Engineer: The target is a bacterial PTS EIIA type-2 domain-containing protein: MSMDLAKLLGEKRIISEMRSSSNQEAIKELINHLCENNFLPLEKKSETIRDLIKREDKTTTGIGSGVAIPHVNSDAVDSTLMIFGRSLEGIDFESIDNNPVNFVVLFLIPKCNDNKHLQTLATIARFFTKGDIRERLLNATSNTDILKVIETHNN

The starting design is a 65-residue minibinder: SKEEARKESLRRIRRTLKSQGLSEERIESLLEESKKDVNEFAAEVDSEDEIRLFAQAIIQYAKSL

Predicted starting complex, target first:
Amino acid sequence: MSMDLAKLLGEKRIISEMRSSSNQEAIKELINHLCENNFLPLEKKSETIRDLIKREDKTTTGIGSGVAIPHVNSDAVDSTLMIFGRSLEGIDFESIDNNPVNFVVLFLIPKCNDNKHLQTLATIARFFTKGDIRERLLNATSNTDILKVIETHNN
Amino acid sequence: SKEEARKESLRRIRRTLKSQGLSEERIESLLEESKKDVNEFAAEVDSEDEIRLFAQAIIQYAKSL
């Protein structure tokens, strides 16, 4: 069964204009946002950031075409927790194609649900492969507009 | 034909995975594990960029294990 990105994201798990310029800054910005909005317990903040940076340092999650997918298995969640960030200026993720990243999809996967890790990655990649998705996301003017783009291409 | 296009998309995905150093056995295991998503993608793909992004998602998973 295909994963529903629109249900994994809500307006409060979207940053329409990220302030970060590097992969480590972006991870911190996104996790801090989750904590500030009570999606991730504050006591799990430092460990979660450390684990994500360690995974990112192992090999970049900047998979090209302006997309990065920082991710890690975490005991801080009982179900997949996802947050989307957009940067119009671009973030240096050391991407495999040497391009800046405009779209960061960060997610935490419960350790007890390993088989959804690959499905999550594939779902994100398929979403960004559809026609004009990246252009429509760049032209969005609000979190509501971003979520609308995701909802209309959620098949 | 659509079947030939699907087979070509699959060949390109395999080629990308092999270029990243994965063995033929590992590639087949990963593609079988994701068989449903792979088949749906191969039937719908429109561009080379789409093939590359999808292959990278599989590589990200493989490198996380």

How does it sit?

Analyst: Every structure and outcome here is computed, not measured in an assay. The binder's third helix lies across target I63, L118, L121 and T129, with hydrogen bonds to R55, S65 and H71. Its second helix reaches target L118 and R126.

Engineer: Take F41->E with Q60->Y. Binder F41 rests against target R126, while Q60 hydrogen-bonds to R55 and the T60 backbone amid T61, I63, I69 and L121. Could the pair weaken predicted binding?

Analyst: Yes, likely by a lot. No reliable pose emerges. Tyrosine may crowd the glutamine's site, or the F41 ring may be missed; the effects can't be separated.

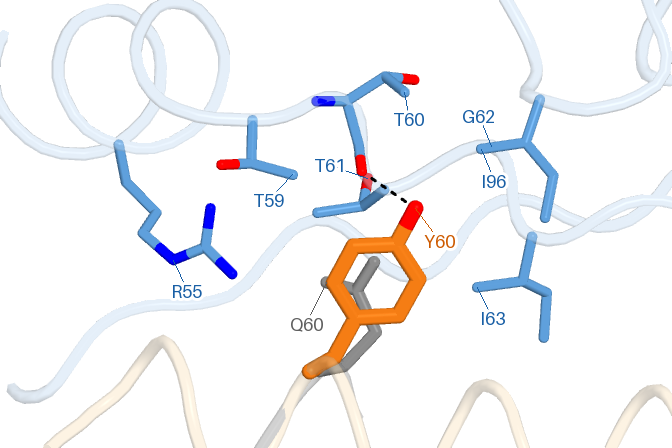
Q60->Y near target R55, T60 and I63, with the old side chain gray, the new one orange and target residues blue. These views use one predicted model apiece and draw its polar contacts as dashes; the discussion ignores those that don't recur across predictions.

Engineer: Binder E33 has no lasting target contact. Claim: E33->Q and the parent should bind about equally. True or false?

Analyst: True, they are predicted to be about equal. Q33 also stays free, so its lost charge probably matters little, although binder F54 loses contact with target R126.

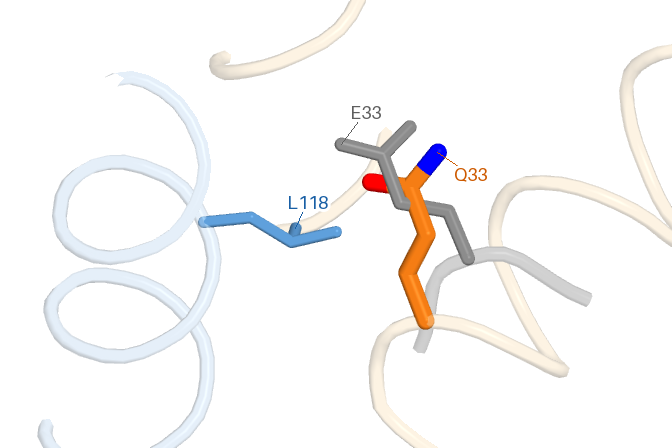
E33->Q beside target L118.

Engineer: Binder Q56 lies against target I63 and I96. True or false: Q56->D would outperform the parent in predicted binding.

Analyst: False, it would underperform, and its pose is uncertain. A short, charged side chain probably suits those greasy isoleucines poorly.

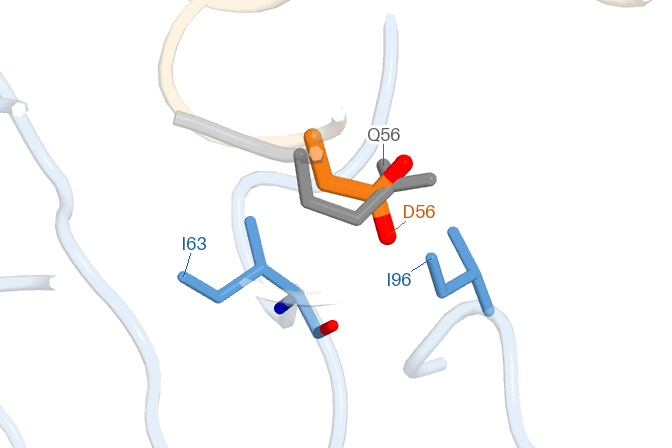
Q56->D beside target I63 and I96.

Engineer: Binder D37 only grazes target S2 and Q119. Could D37->F weaken the modelled interaction?

Analyst: Unlikely; it should strengthen it, so this mutant becomes the parent. F37 covers target M1, L118, Q119 and A122, plausibly burying nonpolar surface that aspartate left open. Binder E50 replaces E40 in a salt bridge with target R126.

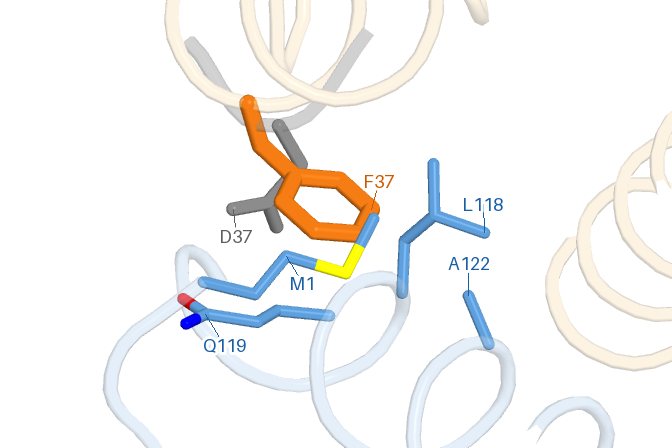
D37->F near target M1, L118, Q119 and A122, with the old binder overlaid on the new pose.

Engineer: Now E50->D, shortening the binder residue in that bridge. Claim: mutant and parent should bind about equally. True or false?

Analyst: False; the mutant is predicted to bind worse. D50 touches target T129 instead, and binder E40 returns to R126. In this pose, aspartate may be too short to keep the bridge.

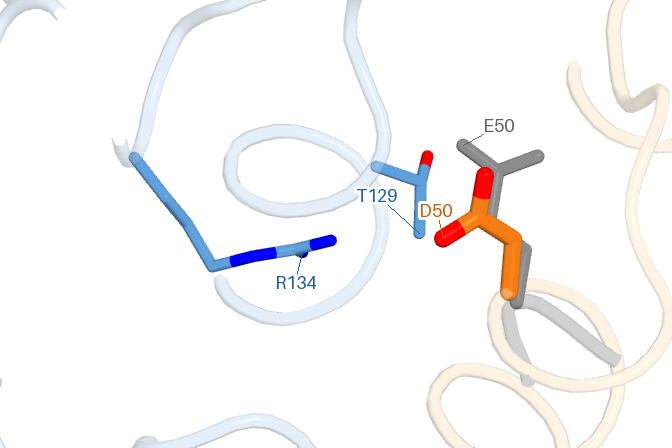
E50->D near target T129 and R134, with the old binder overlaid on the new pose.

Engineer: Consider F54->Q with Q60->N. Binder F54 contacts target A122; Q60 hydrogen-bonds to R55 and T60 and touches T61 and I63. True or false: this mutant would outperform the parent in predicted binding.

Analyst: False, it would underperform. Q54 hydrogen-bonds to the target's A122 backbone, while N60 keeps only R55. Losing the ring, the glutamine's reach, or both could explain it.

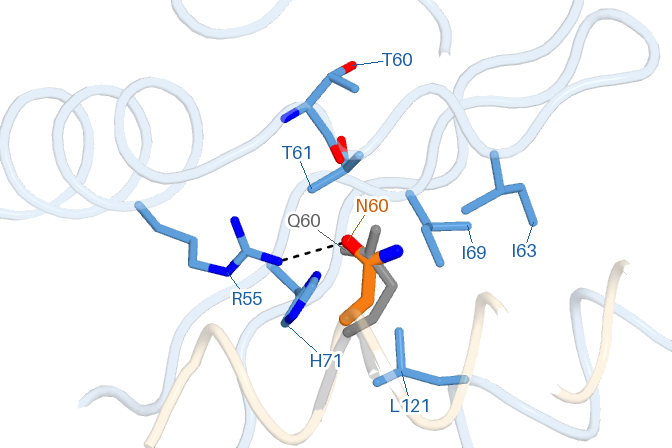
Q60->N near target R55, T60, T61 and I63.

Engineer: Binder Y61 sits against target H117 and L118. Could Y61->F weaken the modelled interaction?

Analyst: Yes, it likely does. F61 keeps the same partners without the hydroxyl, so the contacts don't explain the drop.

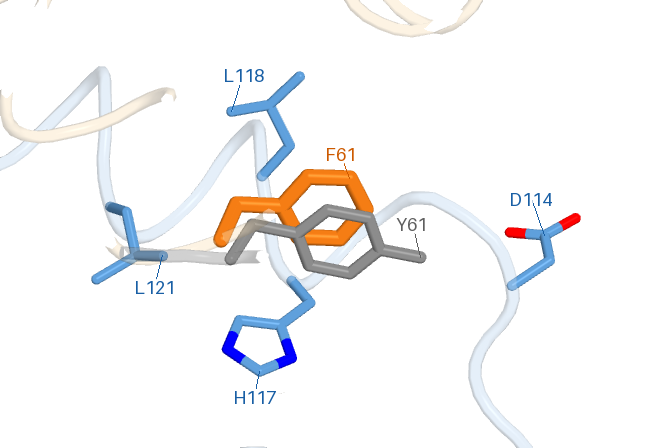
Y61->F beside target H117 and L118.

Engineer: Take E50->R with I58->N. Binder E50 pairs with target R126, and I58 touches L118. Claim: mutant and parent should bind about equally. True or false?

Analyst: False; predicted binding is far worse, with no dependable pose. Arginine may repel target R126, and asparagine offers L118 little nonpolar surface. Either could be responsible.

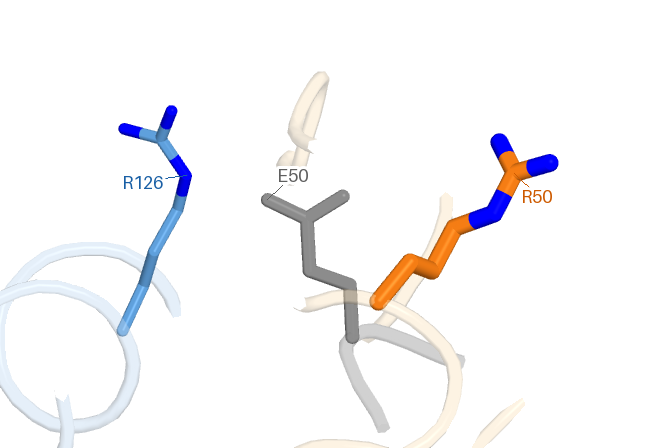
E50->R beside target R126.

Engineer: And I58->G alone, removing the side chain against target L118? True or false: it would outperform the parent in predicted binding.

Analyst: False, it would underperform. G58 loses touch with the target, the pose shifts, and binder E44 loses its salt bridge to target R126. Glycine probably leaves a gap and may loosen the helix.

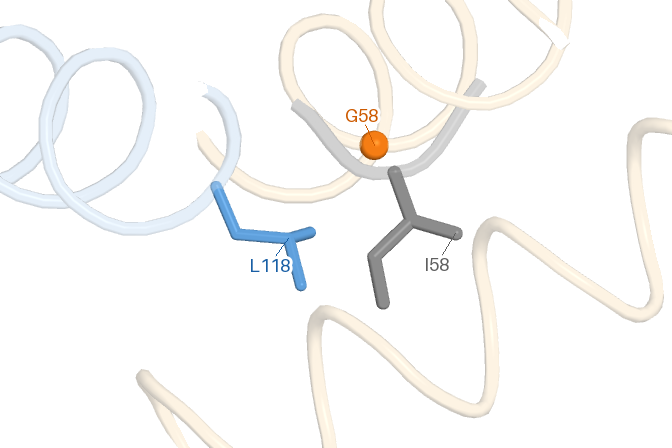
I58->G beside target L118.

Engineer: In the parent, binder E44 has that bridge to target R126. Could E44->D weaken the modelled interaction?

Analyst: Unlikely; it should stay similar. D44 keeps the bridge, suggesting that charge matters more than length here. The parent stays.

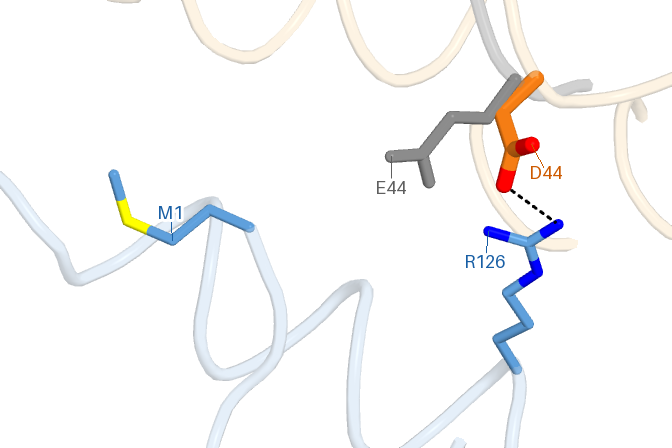
E44->D near target M1 and R126.

Engineer: Consider K63->L with S64->D. Binder K63 touches target T59 and bonds through its backbone to K58; S64 hydrogen-bonds to R55 and H71. Claim: mutant and parent should bind about equally. True or false?

Analyst: True, the prediction is about even. L63 keeps the lysine's contacts. D64 forms a salt bridge with target R55 and hydrogen bonds with H71 and H117, but binder Q60 loses its backbone bond to R55. Gains and losses may cancel, and neither substitution is kept.

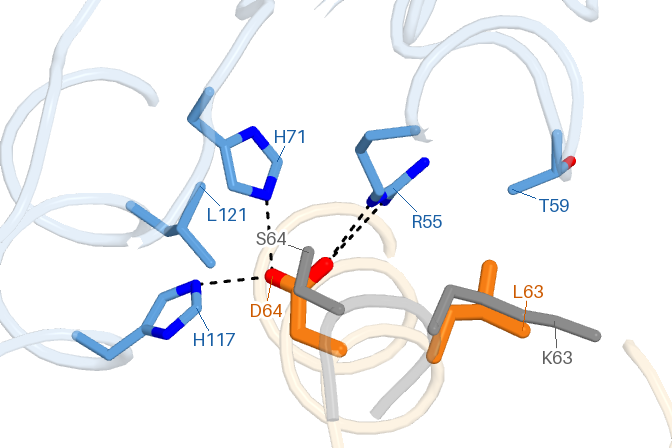
K63->L and S64->D near target R55, T59, H71 and H117.

Engineer: Now E50->D and Y61->F together, where the parent's E50 bridges to target R126 and its Y61 meets H117 and L118. True or false: this mutant would outperform the parent in predicted binding.

Analyst: True, by a wide margin, although each substitution alone is predicted to hurt. It becomes the parent. The pose shifts: D50 touches target K130 and hydrogen-bonds to the G131 backbone, while F61 adds L121. Binder F41 and E44 also engage target K130, though Q60 loses a hydrogen bond to R55. The pair seems to allow a seating that neither achieves alone.

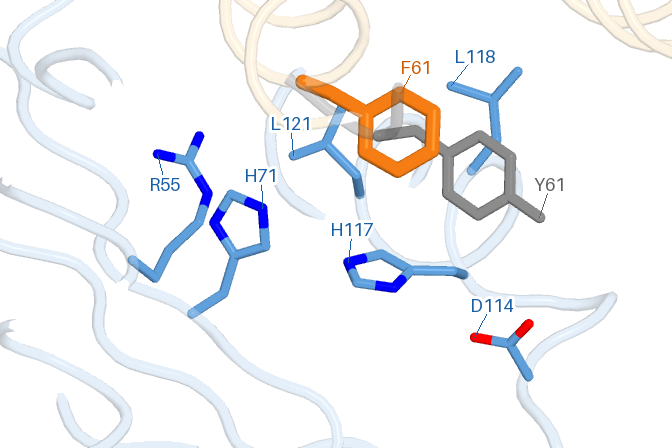
Y61->F near target H117, L118 and L121.

Engineer: Take E44->Q with L53->T. Binder E44 now bridges to target R126 and K130, and L53 lies across I63, G64, S65 and T129. Could the pair weaken predicted binding?

Analyst: Yes, likely severely. Q44 only brushes target R126, T53 moves to A125 and R126, and the shifted binder loses contacts with K130. The missing charge and the smaller side chain may both contribute.

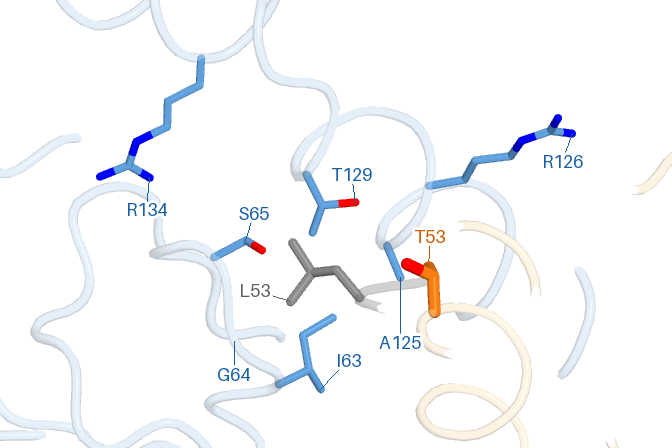
L53->T near target I63, S65, A125 and R126.

Engineer: What about D50->S with L53->E? Binder D50 meets target K130 and G131, and L53 covers the I63 and T129 patch. Claim: mutant and parent should bind about equally. True or false?

Analyst: False; predicted binding is far worse. S50 makes no lasting contact, E53 only hydrogen-bonds to target S65, and binder F41, E44 and V45 release K130. One hydrogen bond probably can't replace the leucine's packing, but the loss of D50 may matter too.

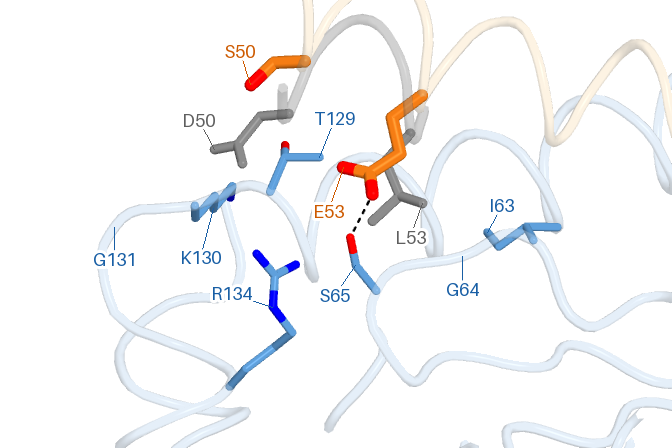
D50->S and L53->E near target I63, S65, K130 and G131.

Engineer: Consider F37->W with A57->I. Binder F37 covers target L118, Q119 and A122, and A57 touches I63. True or false: this mutant would outperform the parent in predicted binding.

Analyst: False, it would fall far short. W37 keeps the same partners and I57 adds target I69, A125 and T129, but binder F54 loses A125, and E33 and I58 lose L118. Extra bulk at either position may push neighbors off the surface.

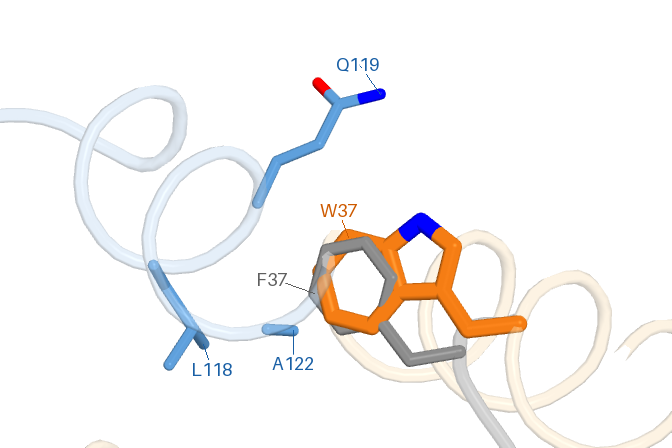
F37->W beside target L118, Q119 and A122.

Engineer: Take K7->E with E33->L. Binder K7, in the first helix, has no lasting target contact, while E33 now touches target L118. Could the pair weaken the modelled interaction?

Analyst: Unlikely; it should strengthen it, and both substitutions enter the parent. E7 stays free, and L33 meets target N115 and L118. Binder R26 gains a salt bridge to target D114, S29 a hydrogen bond to N115, and L30 contact with D114. Leucine plausibly settles this end of the second helix, though its effect isn't isolated from K7->E.

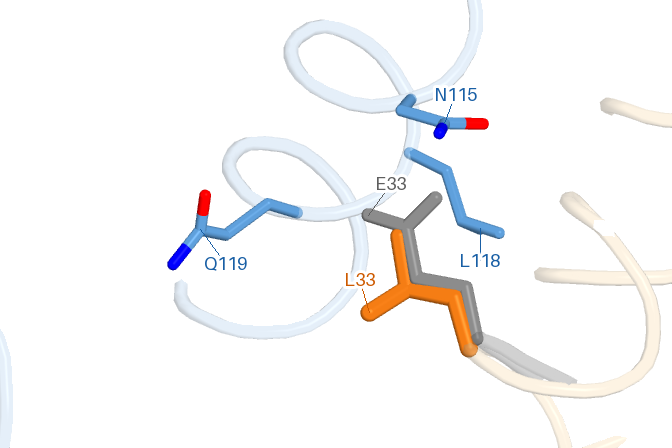
E33->L near target N115, L118 and Q119.

Engineer: Consider L53->F with Q56->S. Binder L53 spans target I63, G64, S65 and T129; Q56 lies against I63 and I96. Claim: mutant and parent should bind about equally. True or false?

Analyst: False; the mutant is predicted to bind worse. F53 loses target I63 while keeping its other partners, and S56 scarcely reaches either isoleucine. Poorer coverage of I63, from either substitution or both, is a likely reason.

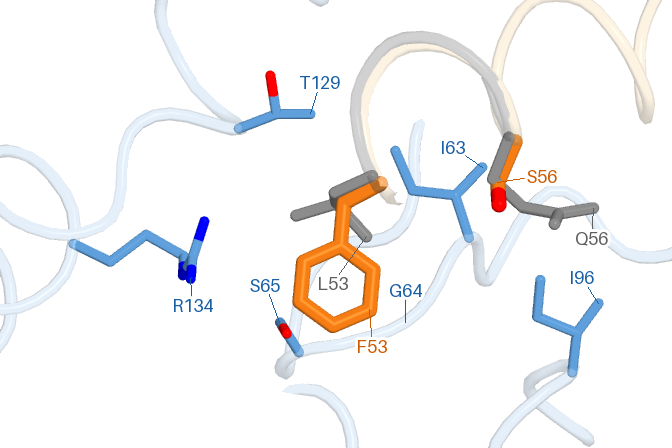
L53->F and Q56->S near target I63, S65, I96 and T129.

Engineer: Which design is best overall?

Analyst: The one carrying K7->E, E33->L, D37->F, E50->D and Y61->F. It is predicted to bind far better than the start, with a confidently modelled interface: SKEEAREESLRRIRRTLKSQGLSEERIESLLELSKKFVNEFAAEVDSEDDIRLFAQAIIQFAKSL

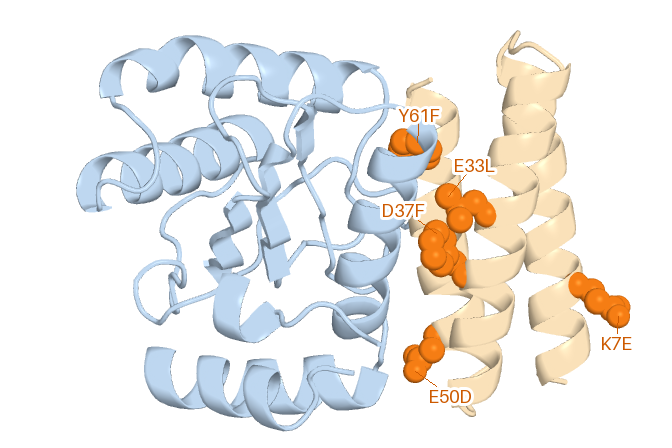
The whole final complex, with the target pale blue, the binder pale orange and side chains that differ from the start as orange spheres.

Engineer: What does this target want from a binder?

Analyst: The predictions favor nonpolar coverage of the target helix around L118, L121 and A122, supplied by binder L33, F37, F54, I58 and F61. Around target I63, they favor leucine at binder position 53, alanine at 57 and long, neutral glutamines at 56 and 60, though only position 56 is changed alone. Near target R126 and K130, they favor binder F41, an acid at 44, and aspartate at 50 provided phenylalanine accompanies it at 61.

They disfavor aspartate at binder position 56, glycine at 58, and combinations that add bulk at 37 and 57 or make 53 polar while removing a nearby acid. Extra contacts alone don't ensure better predicted binding, and substitutions that hurt separately can help together when the pose shifts.